# Design review: a minibinder for a Phaeodactylibacter DUF3368 protein

A glycine sits in a helix at the binding site of this target, a DUF3368 domain-containing protein from Phaeodactylibacter. With no side chain, it leaves a low spot in a surface that mixes hydrophobic and charged residues.

Target sequence: MIIVSDTSVITNLKQIGYLEILEKLFKRVIVPQKVSEELLRIEGRDQLFEENSWLEVRETLNKPLYEKLLKRVDPGEAESIALALENKADLLLIDERKGRKVAEEYGLTITGLVGILIDAKSKNYVNDIKPILDKLIYDIGFRISPKLYQKVLIMVNE

Starting binder sequence: MKDQERRVRRAASDARRAARRAGGLTPELDAYIGVAAKILSELSPDDFEQELPDVKFVLAMLAAGN

This is the structural model for those sequences.
Amino acid sequence: MIIVSDTSVITNLKQIGYLEILEKLFKRVIVPQKVSEELLRIEGRDQLFEENSWLEVRETLNKPLYEKLLKRVDPGEAESIALALENKADLLLIDERKGRKVAEEYGLTITGLVGILIDAKSKNYVNDIKPILDKLIYDIGFRISPKLYQKVLIMVNE
Amino acid sequence: MKDQERRVRRAASDARRAARRAGGLTPELDAYIGVAAKILSELSPDDFEQELPDVKFVLAMLAAGN
Repeated sequence: MIIVSDTSVITNLKQIGYLEILEKLFKRVIVPQKVSEELLRIEGRDQLFEENSWLEVRETLNKPLYEKLLKRVDPGEAESIALALENKADLLLIDERKGRKVAEEYGLTITGLVGILIDAKSKNYVNDIKPILDKLIYDIGFRISPKLYQKVLIMVNE
Repeated sequence: MKDQERRVRRAASDARRAARRAGGLTPELDAYIGVAAKILSELSPDDFEQELPDVKFVLAMLAAGN
């Protein structure tokens, strides 16, 4: 299974102490070079990649596609989409609305934090998603409408 | 509204088809697909667009027997 991740999925999970969910679900996650640069700026000189060897940094070889994508999305998203296409990724982890739309137009399968949490619960890597989702909302400012929040919890029987 | 309903039906149909190919559509999985479809149909257009891919991913993982 080949998984590529954009910045926000990684930063949000790390900041609430649940980054290990990605390793448990996916075993190895490709991080675009542009995303790794963003992560290092946000986290400073922290040991993110040393402590998480399952995060594999790659740079896209398809620079023309990357430049075309830059017209619609930011650099991390553009490289995430380009890498996902050139590696025939099974899944792209991305939450930003515009990036999700572009990824889907290119035929990529995507998910984000909500899908990750539901999948982790279904595999018993977490017991309840509500406490984790609450941390994302209140500690990080992850945006989710009150109605969507309620419906997600109903779907997972919480 | 009409487009959202059509896309929900398509997602549910795709999930049921995938489950049948992977070894069978259990009553539990069929009920889950029904609940997911109902939730998607009740979302605002913005929430629907954001979460349709997440729900499709989860349904695909469940259909594969993960």

All structures and binding outcomes here come from computation, not experiment.

The 66-residue binder meets the target mainly through two helices. Its helix 3 crosses that glycine, target G115, while its helix 2 lies against target K151 and M155. Each candidate makes one edit to the baseline, the best design so far.

## 1. F57I

Binder F57, on helix 3, rests against target F26, L91, T111, G115 and D119. With isoleucine there, predicted target engagement is greatly reduced relative to the baseline. The candidate cannot be placed reliably on the target, so its contacts are unknown. A smaller, β-branched side chain probably cannot cover the ring's broad footprint. F57 stays.

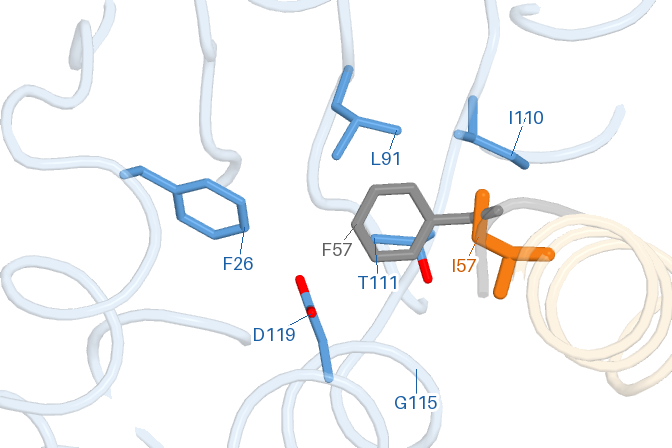
F57I is shown with target F26, L91, I110, T111, G115 and D119, with the old side chain gray, the new one orange and target residues blue. Throughout, dashed lines are the polar contacts of just the one model drawn; the text goes by what most predictions agree on, which may be fewer bonds.

## 2. V35L

Binder V35, on helix 2, has no lasting contact with the target. What happens to predicted binding with V35L is that it goes up sharply. Leucine only grazes target I154 and M155, but binder Y32 gains a hydrogen bond to the M155 backbone, binder V55 meets M155, and binder M61 meets target D119. Binder E42 loses its packing against target K151. The longer side chain may help mostly by settling its neighbours. V35L enters the baseline.

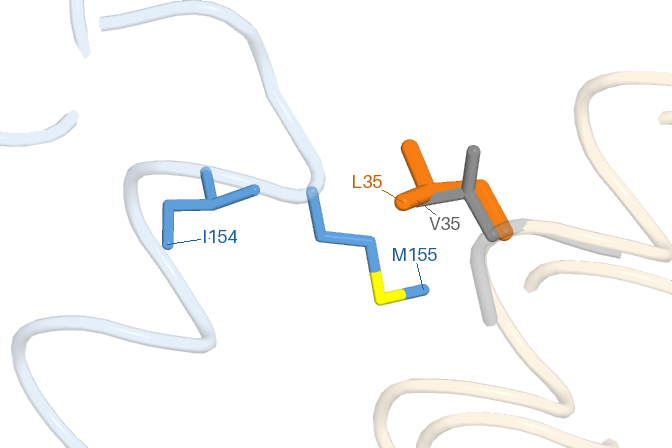
V35L is shown beside target I154 and M155.

## 3. Y32T

Binder Y32, on helix 2, lies against target M155 and hydrogen-bonds to its backbone. Y32T is flagged for a large predicted affinity loss. Threonine holds no target contact, and binder L43, D47 and E51 lose packing against target K151, L148 and V114, respectively. It is probably too short to reach M155, which may loosen the wider interface. Y32 stays.

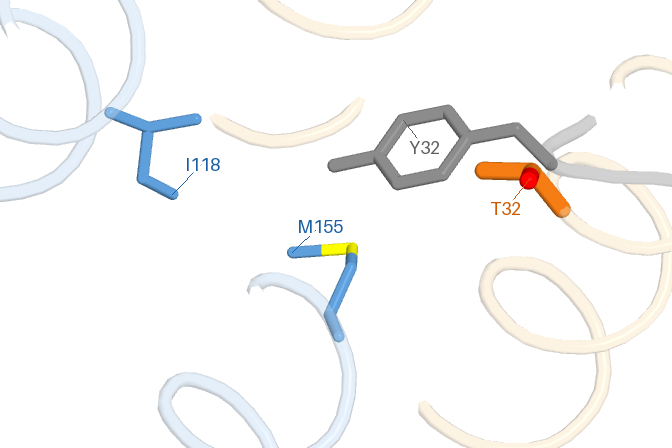
Y32T is shown beside target I118 and M155.

## 4. L62Y

Binder L62, late in helix 3, just brushes target S122. For L62Y, binding is expected to hold. Tyrosine finds no stable partner. Elsewhere, binder E42 regains packing against target K151, and binder Y32 loses its hydrogen bond to target M155. Position 62 seems too peripheral to use a ring, and the baseline keeps leucine.

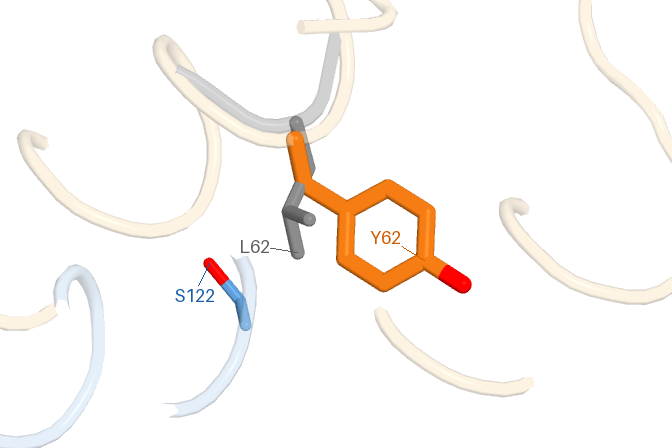
L62Y is shown beside target S122.

## 5. E51D

Binder E51, on helix 3, sits against target V114 and L148. The E51D variant is predicted to lose a great deal of affinity. Aspartate keeps L148 and hydrogen-bonds to target S145, but leaves V114, and the binder shifts. Binder P53 and M61 pick up target E104 and I118, while binder I39 leaves target M155, binder L43 leaves target L148, and binder E42 loses its salt bridge to target K151. A charge held closer to the backbone may suit this nonpolar patch poorly and pull the helix toward a polar partner. The edit is dropped.

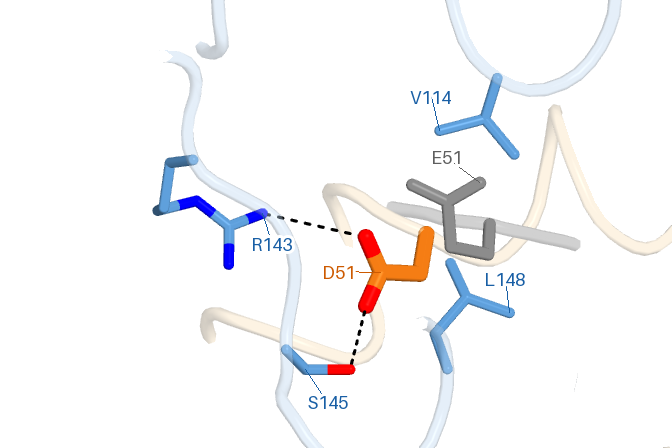
E51D is shown with target V114, R143, S145 and L148.

## 6. E51L

This candidate replaces the same binder glutamate, lying against target V114 and L148, with leucine. Modelled target engagement improves relative to the baseline. Leucine contacts only L148. Binder Q50 gives up its hydrogen bond to the target D95 backbone and its packing against target R100, instead bonding to the target R143 backbone and touching L148. Leucine resembles aspartate in shape, so the likely benefit is a nonpolar group beside a nonpolar surface. E51L joins V35L in the baseline.

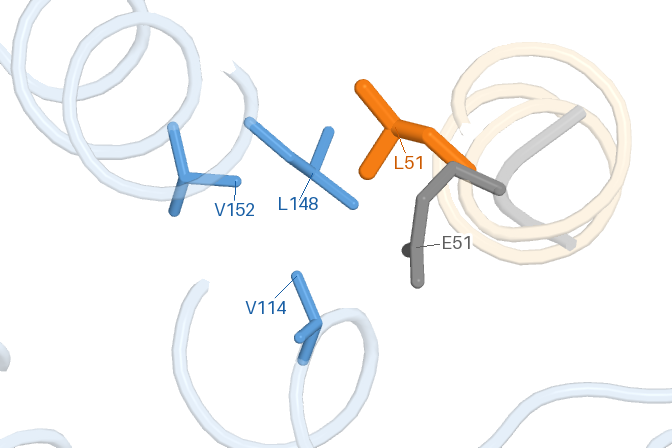
E51L is shown with target V114, L148 and V152.

## 7. D47T

Binder D47, early in helix 3, hydrogen-bonds to target S145 and touches L148. With D47T, predicted binding goes down. Threonine keeps the L148 contact but not the hydrogen bond. Binder L43 and Q50 also leave L148, and Q50 loses its bond to target R143. The carboxylate probably positions this end of the helix in a way that threonine's hydroxyl cannot. D47 stays.

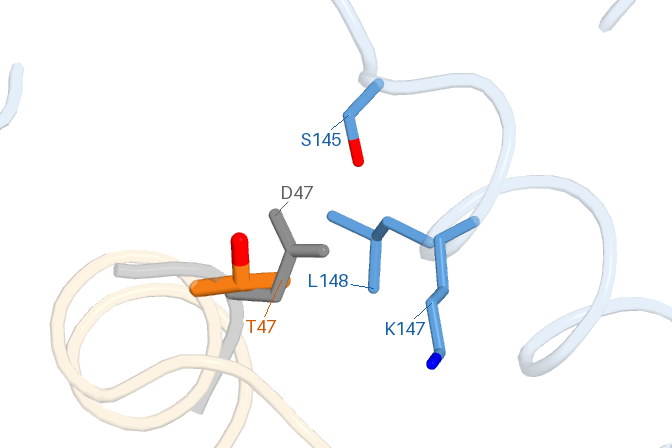
D47T is shown with target S145, K147 and L148.

## 8. L35I

Binder L35 makes glancing contact with target I154 and M155. L35I is flagged as making little difference to predicted affinity. Isoleucine has no persistent target contact, which suggests that the advantage over valine comes from added bulk acting indirectly. The baseline keeps L35.

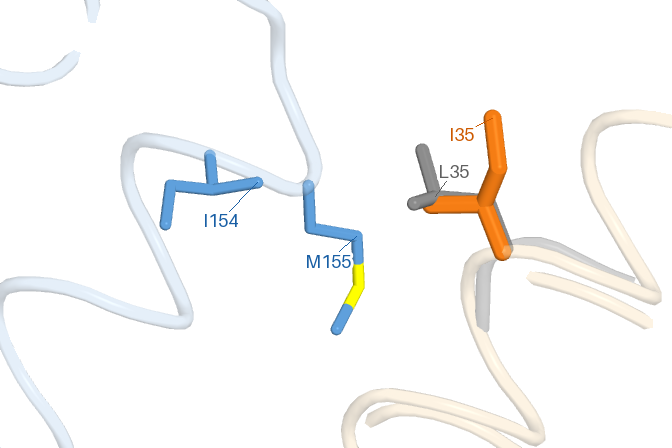
L35I is shown beside target I154 and M155.

## 9. Q50F

Binder Q50, on helix 3, touches target L148, hydrogen-bonds to the target R143 backbone, and bonds to target R100 through its own backbone. For Q50F, the prediction is that binding holds. Phenylalanine keeps R100 and L148 and exchanges the R143 bond for contact with target F142. Binder L51 adds target V114 and V152, and binder D54 settles against target T111. The extra packing may offset the lost bond. Q50 stays.

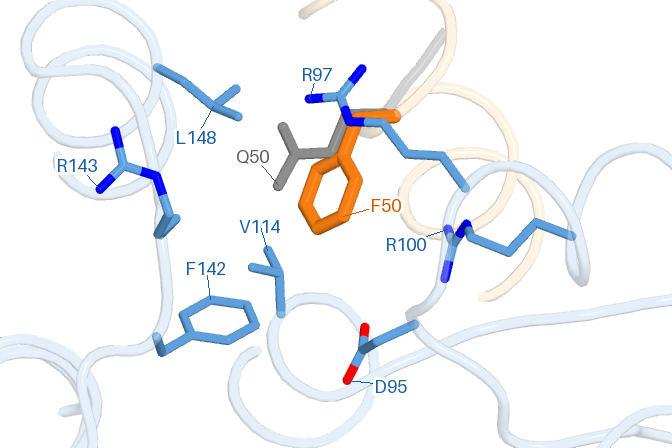
Q50F is shown with target D95, R97, R100, V114, F142, R143 and L148.

## 10. Y32W

Tryptophan replaces binder Y32, which leans on target M155 and bonds to its backbone. The Y32W variant keeps its predicted affinity. Tryptophan reproduces both interactions, and binder D54 adds packing against target T111. Set beside threonine, this suggests that the position needs a large side chain able to reach M155. Tyrosine remains in the baseline.

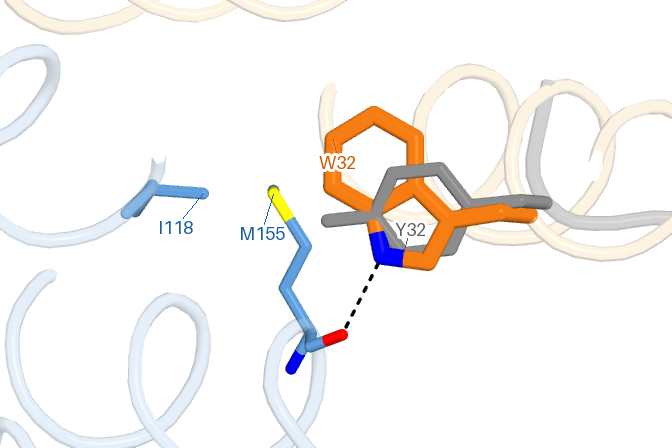
Y32W is shown beside target I118 and M155.

## 11. D47I

Isoleucine replaces binder D47, the partner of target S145 and L148. The computed effect is reduced target engagement relative to the baseline. As with threonine, the L148 contact survives and the S145 hydrogen bond goes. Binder L43 again leaves L148, and binder Q50 loses its bond to target R143. The missing S145 bond is a plausible common cause, though both replacements are also β-branched and uncharged. D47 stays.

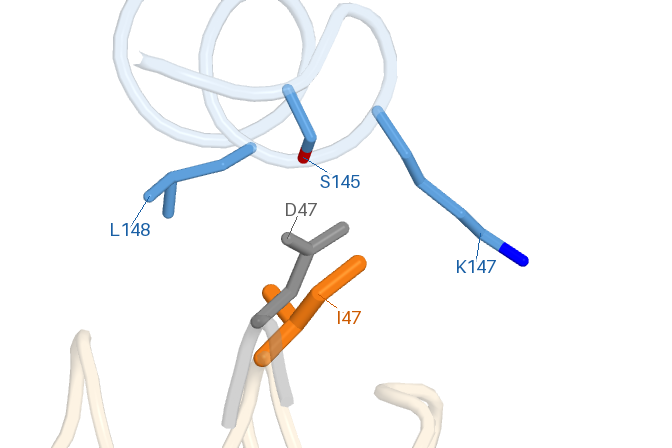
D47I is shown with target S145, K147 and L148.

## 12. D54Y

Binder D54, midway along helix 3, forms a salt bridge with target R100 and hydrogen-bonds to target T111 and the backbones of G112 and G115. It also lies against G115, close to the like charge of target D95. With D54Y, predicted binding drops steeply. Tyrosine bonds to D95 and R100 and touches target T111, G112, V114 and G115, but the salt bridge and backbone bonds vanish, and binder F57 and V58 lose G115. The ring probably lifts the helix off a spot sized for a small carboxylate. D54 stays.

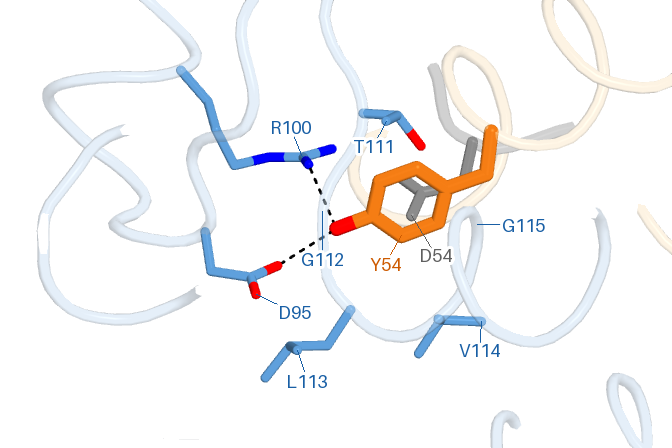
D54Y is shown with target D95, R100, T111, G112, L113, V114 and G115.

## 13. Q50Y

Tyrosine replaces binder Q50, which contacts target R100, R143 and L148. Q50Y is flagged as roughly neutral for predicted affinity. Tyrosine loses R143 but hydrogen-bonds to target D95, lies against target R97, R100 and L148, and keeps the backbone bond to R100. The backbone of binder D46 also gains a bond to R97. Position 50 appears to have several comparable ways of meeting the target, and Q50 stays.

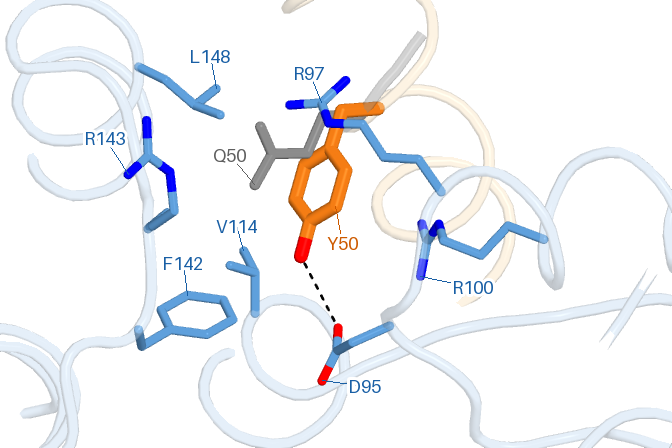
Q50Y is shown with target D95, R97, R100, V114, F142, R143 and L148.

## 14. D46M

Binder D46, near the start of helix 3, forms a salt bridge with target R97. For D46M, binding is expected to stay level. Methionine makes no lasting target contact, while binder D54 adds packing against target T111. The bridge seems to contribute little, as is common for charge pairs exposed to water. The baseline keeps D46.

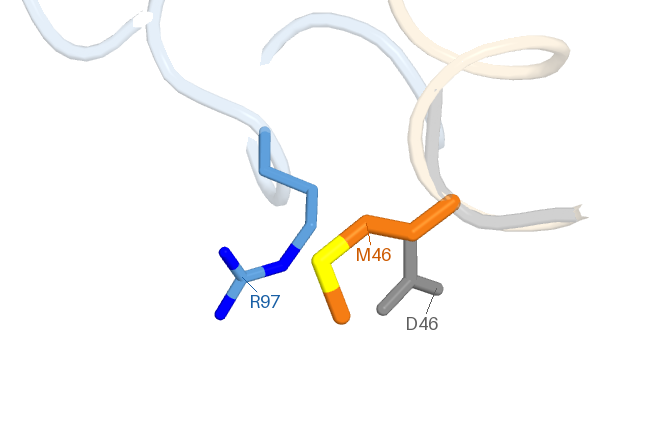
D46M is shown beside target R97.

## 15. L62V

Valine replaces binder L62, which skims target S122. Predicted target engagement is comparable to the baseline. Valine has no regular target contact, and binder Y32 loses its hydrogen bond to target M155, as it does with L62Y. Together these candidates suggest that neither size at position 62 nor that bond matters much. L62 stays.

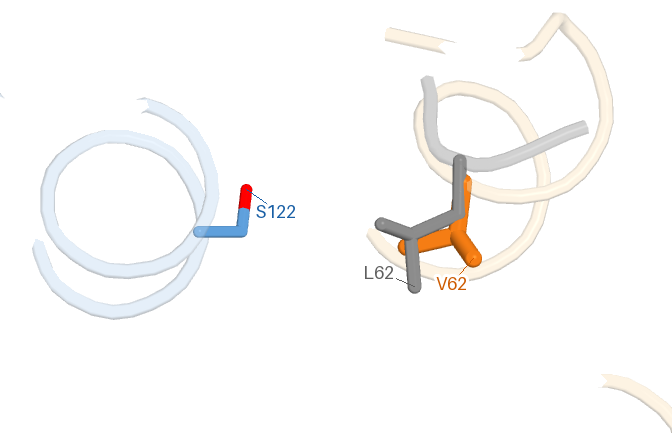
L62V is shown beside target S122.

## 16. E42L

Binder E42, at the end of helix 2, forms a salt bridge with target K151. With E42L, modelled binding stays put. Leucine cannot pair with the charge and only grazes the lysine, so this bridge also appears dispensable when removed alone. The baseline keeps E42.

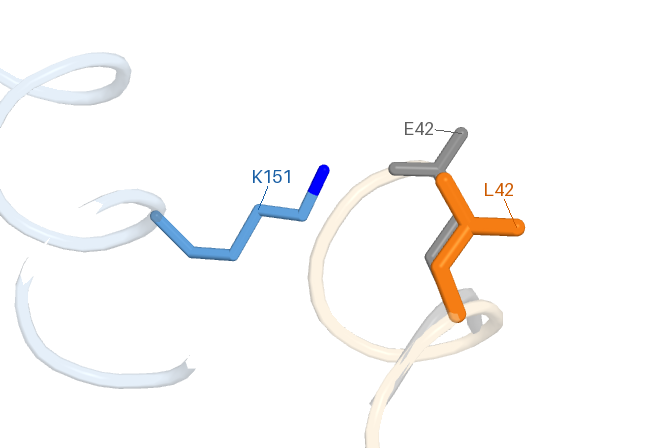
E42L is shown beside target K151.

## 17. V55I

Binder V55, on helix 3, rests against target M155. V55I is flagged as leaving predicted affinity about the same. Isoleucine keeps that contact, and binder D54 adds packing against target T111. There seems to be room for the extra carbon but little reward for it. V55 stays.

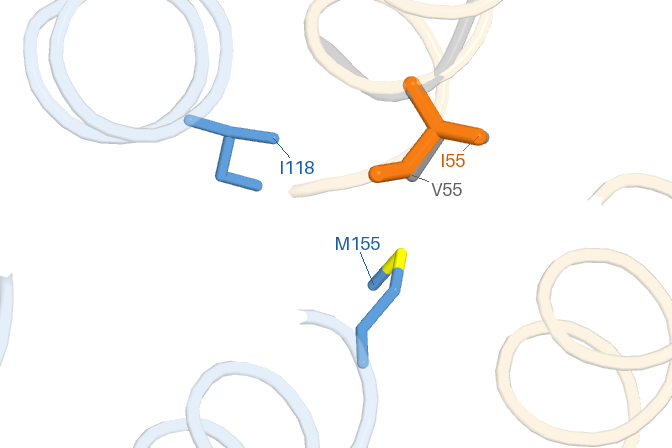
V55I is shown beside target I118 and M155.

## 18. F57L

Leucine replaces binder F57, whose ring spans target F26, L91, T111, G115 and D119. For F57L, binding is expected to fall. Leucine retains only L91 and T111, and target G115 also loses its hydrogen bond with binder D54 and its contact with binder V58. The setback is smaller than with isoleucine, although the baselines differ. Both results suggest that hydrophobicity cannot replace the ring's reach and flat shape. F57 stays.

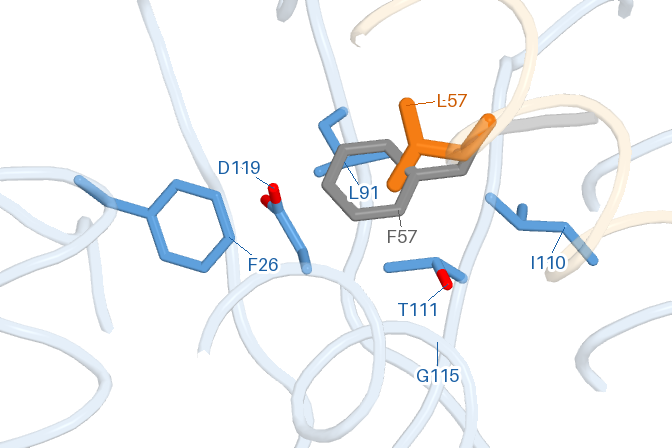
F57L is shown with target F26, L91, I110, T111, G115 and D119.

## 19. I39A

Binder I39, on helix 2, lies against target K151, I154 and M155. The I39A variant is predicted to keep its affinity. Alanine loses I154 but still meets K151 and M155, while binder E42 and L43 gain packing against target K151 and K147, respectively. A closer approach by these neighbours may make up for the lost bulk. I39 stays.

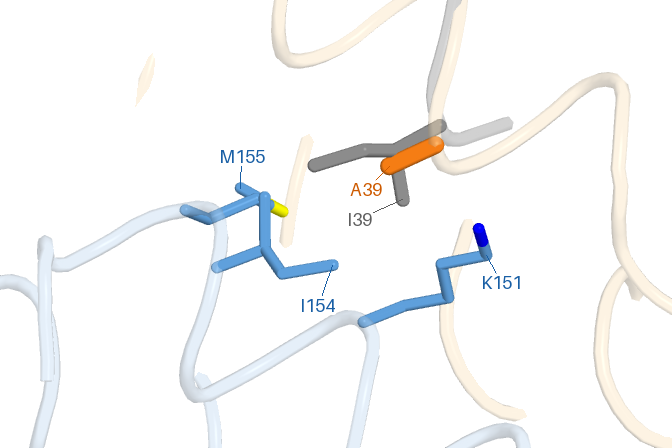
I39A is shown with target K151, I154 and M155.

## The final design and what the target favors

The best design overall carries V35L and E51L. Its predicted binding is far better than that of the starting design, and its interface is modelled with confidence.

Final binder sequence: MKDQERRVRRAASDARRAARRAGGLTPELDAYIGLAAKILSELSPDDFEQLLPDVKFVLAMLAAGN

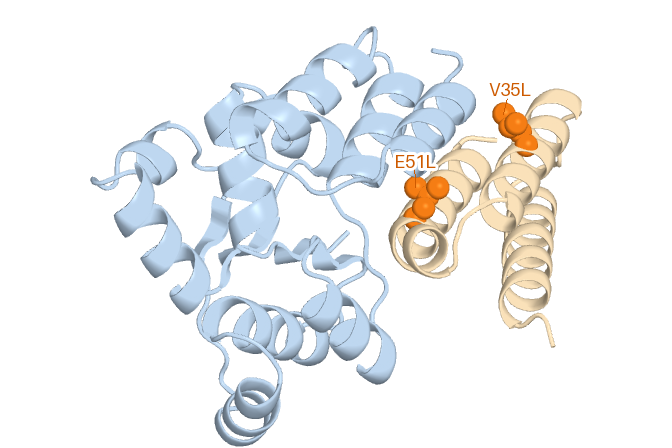
The whole final complex is shown with the target pale blue, the binder pale orange and the side chains changed by V35L and E51L as orange spheres.

The predictions favor a binder whose helix 3 lies close over target G115. That calls for aspartate at binder position 54, engaging target R100, T111 and the nearby backbone, and phenylalanine at 57, reaching target F26 and L91. Earlier on that helix, they favor aspartate at 47 for target S145 and nonpolar leucine at 51 for target L148. On binder helix 2, they favor tyrosine or tryptophan at 32 against target M155, with leucine or isoleucine at 35.

Binder positions 39, 42, 46, 50, 55 and 62 tolerate the replacements tried singly, without predicted gain. The choices to avoid, on these predictions, are threonine at 32, valine at 35, uncharged β-branched residues at 47, acidic residues at 51 (especially aspartate), a bulky ring at 54, and smaller aliphatic side chains at 57.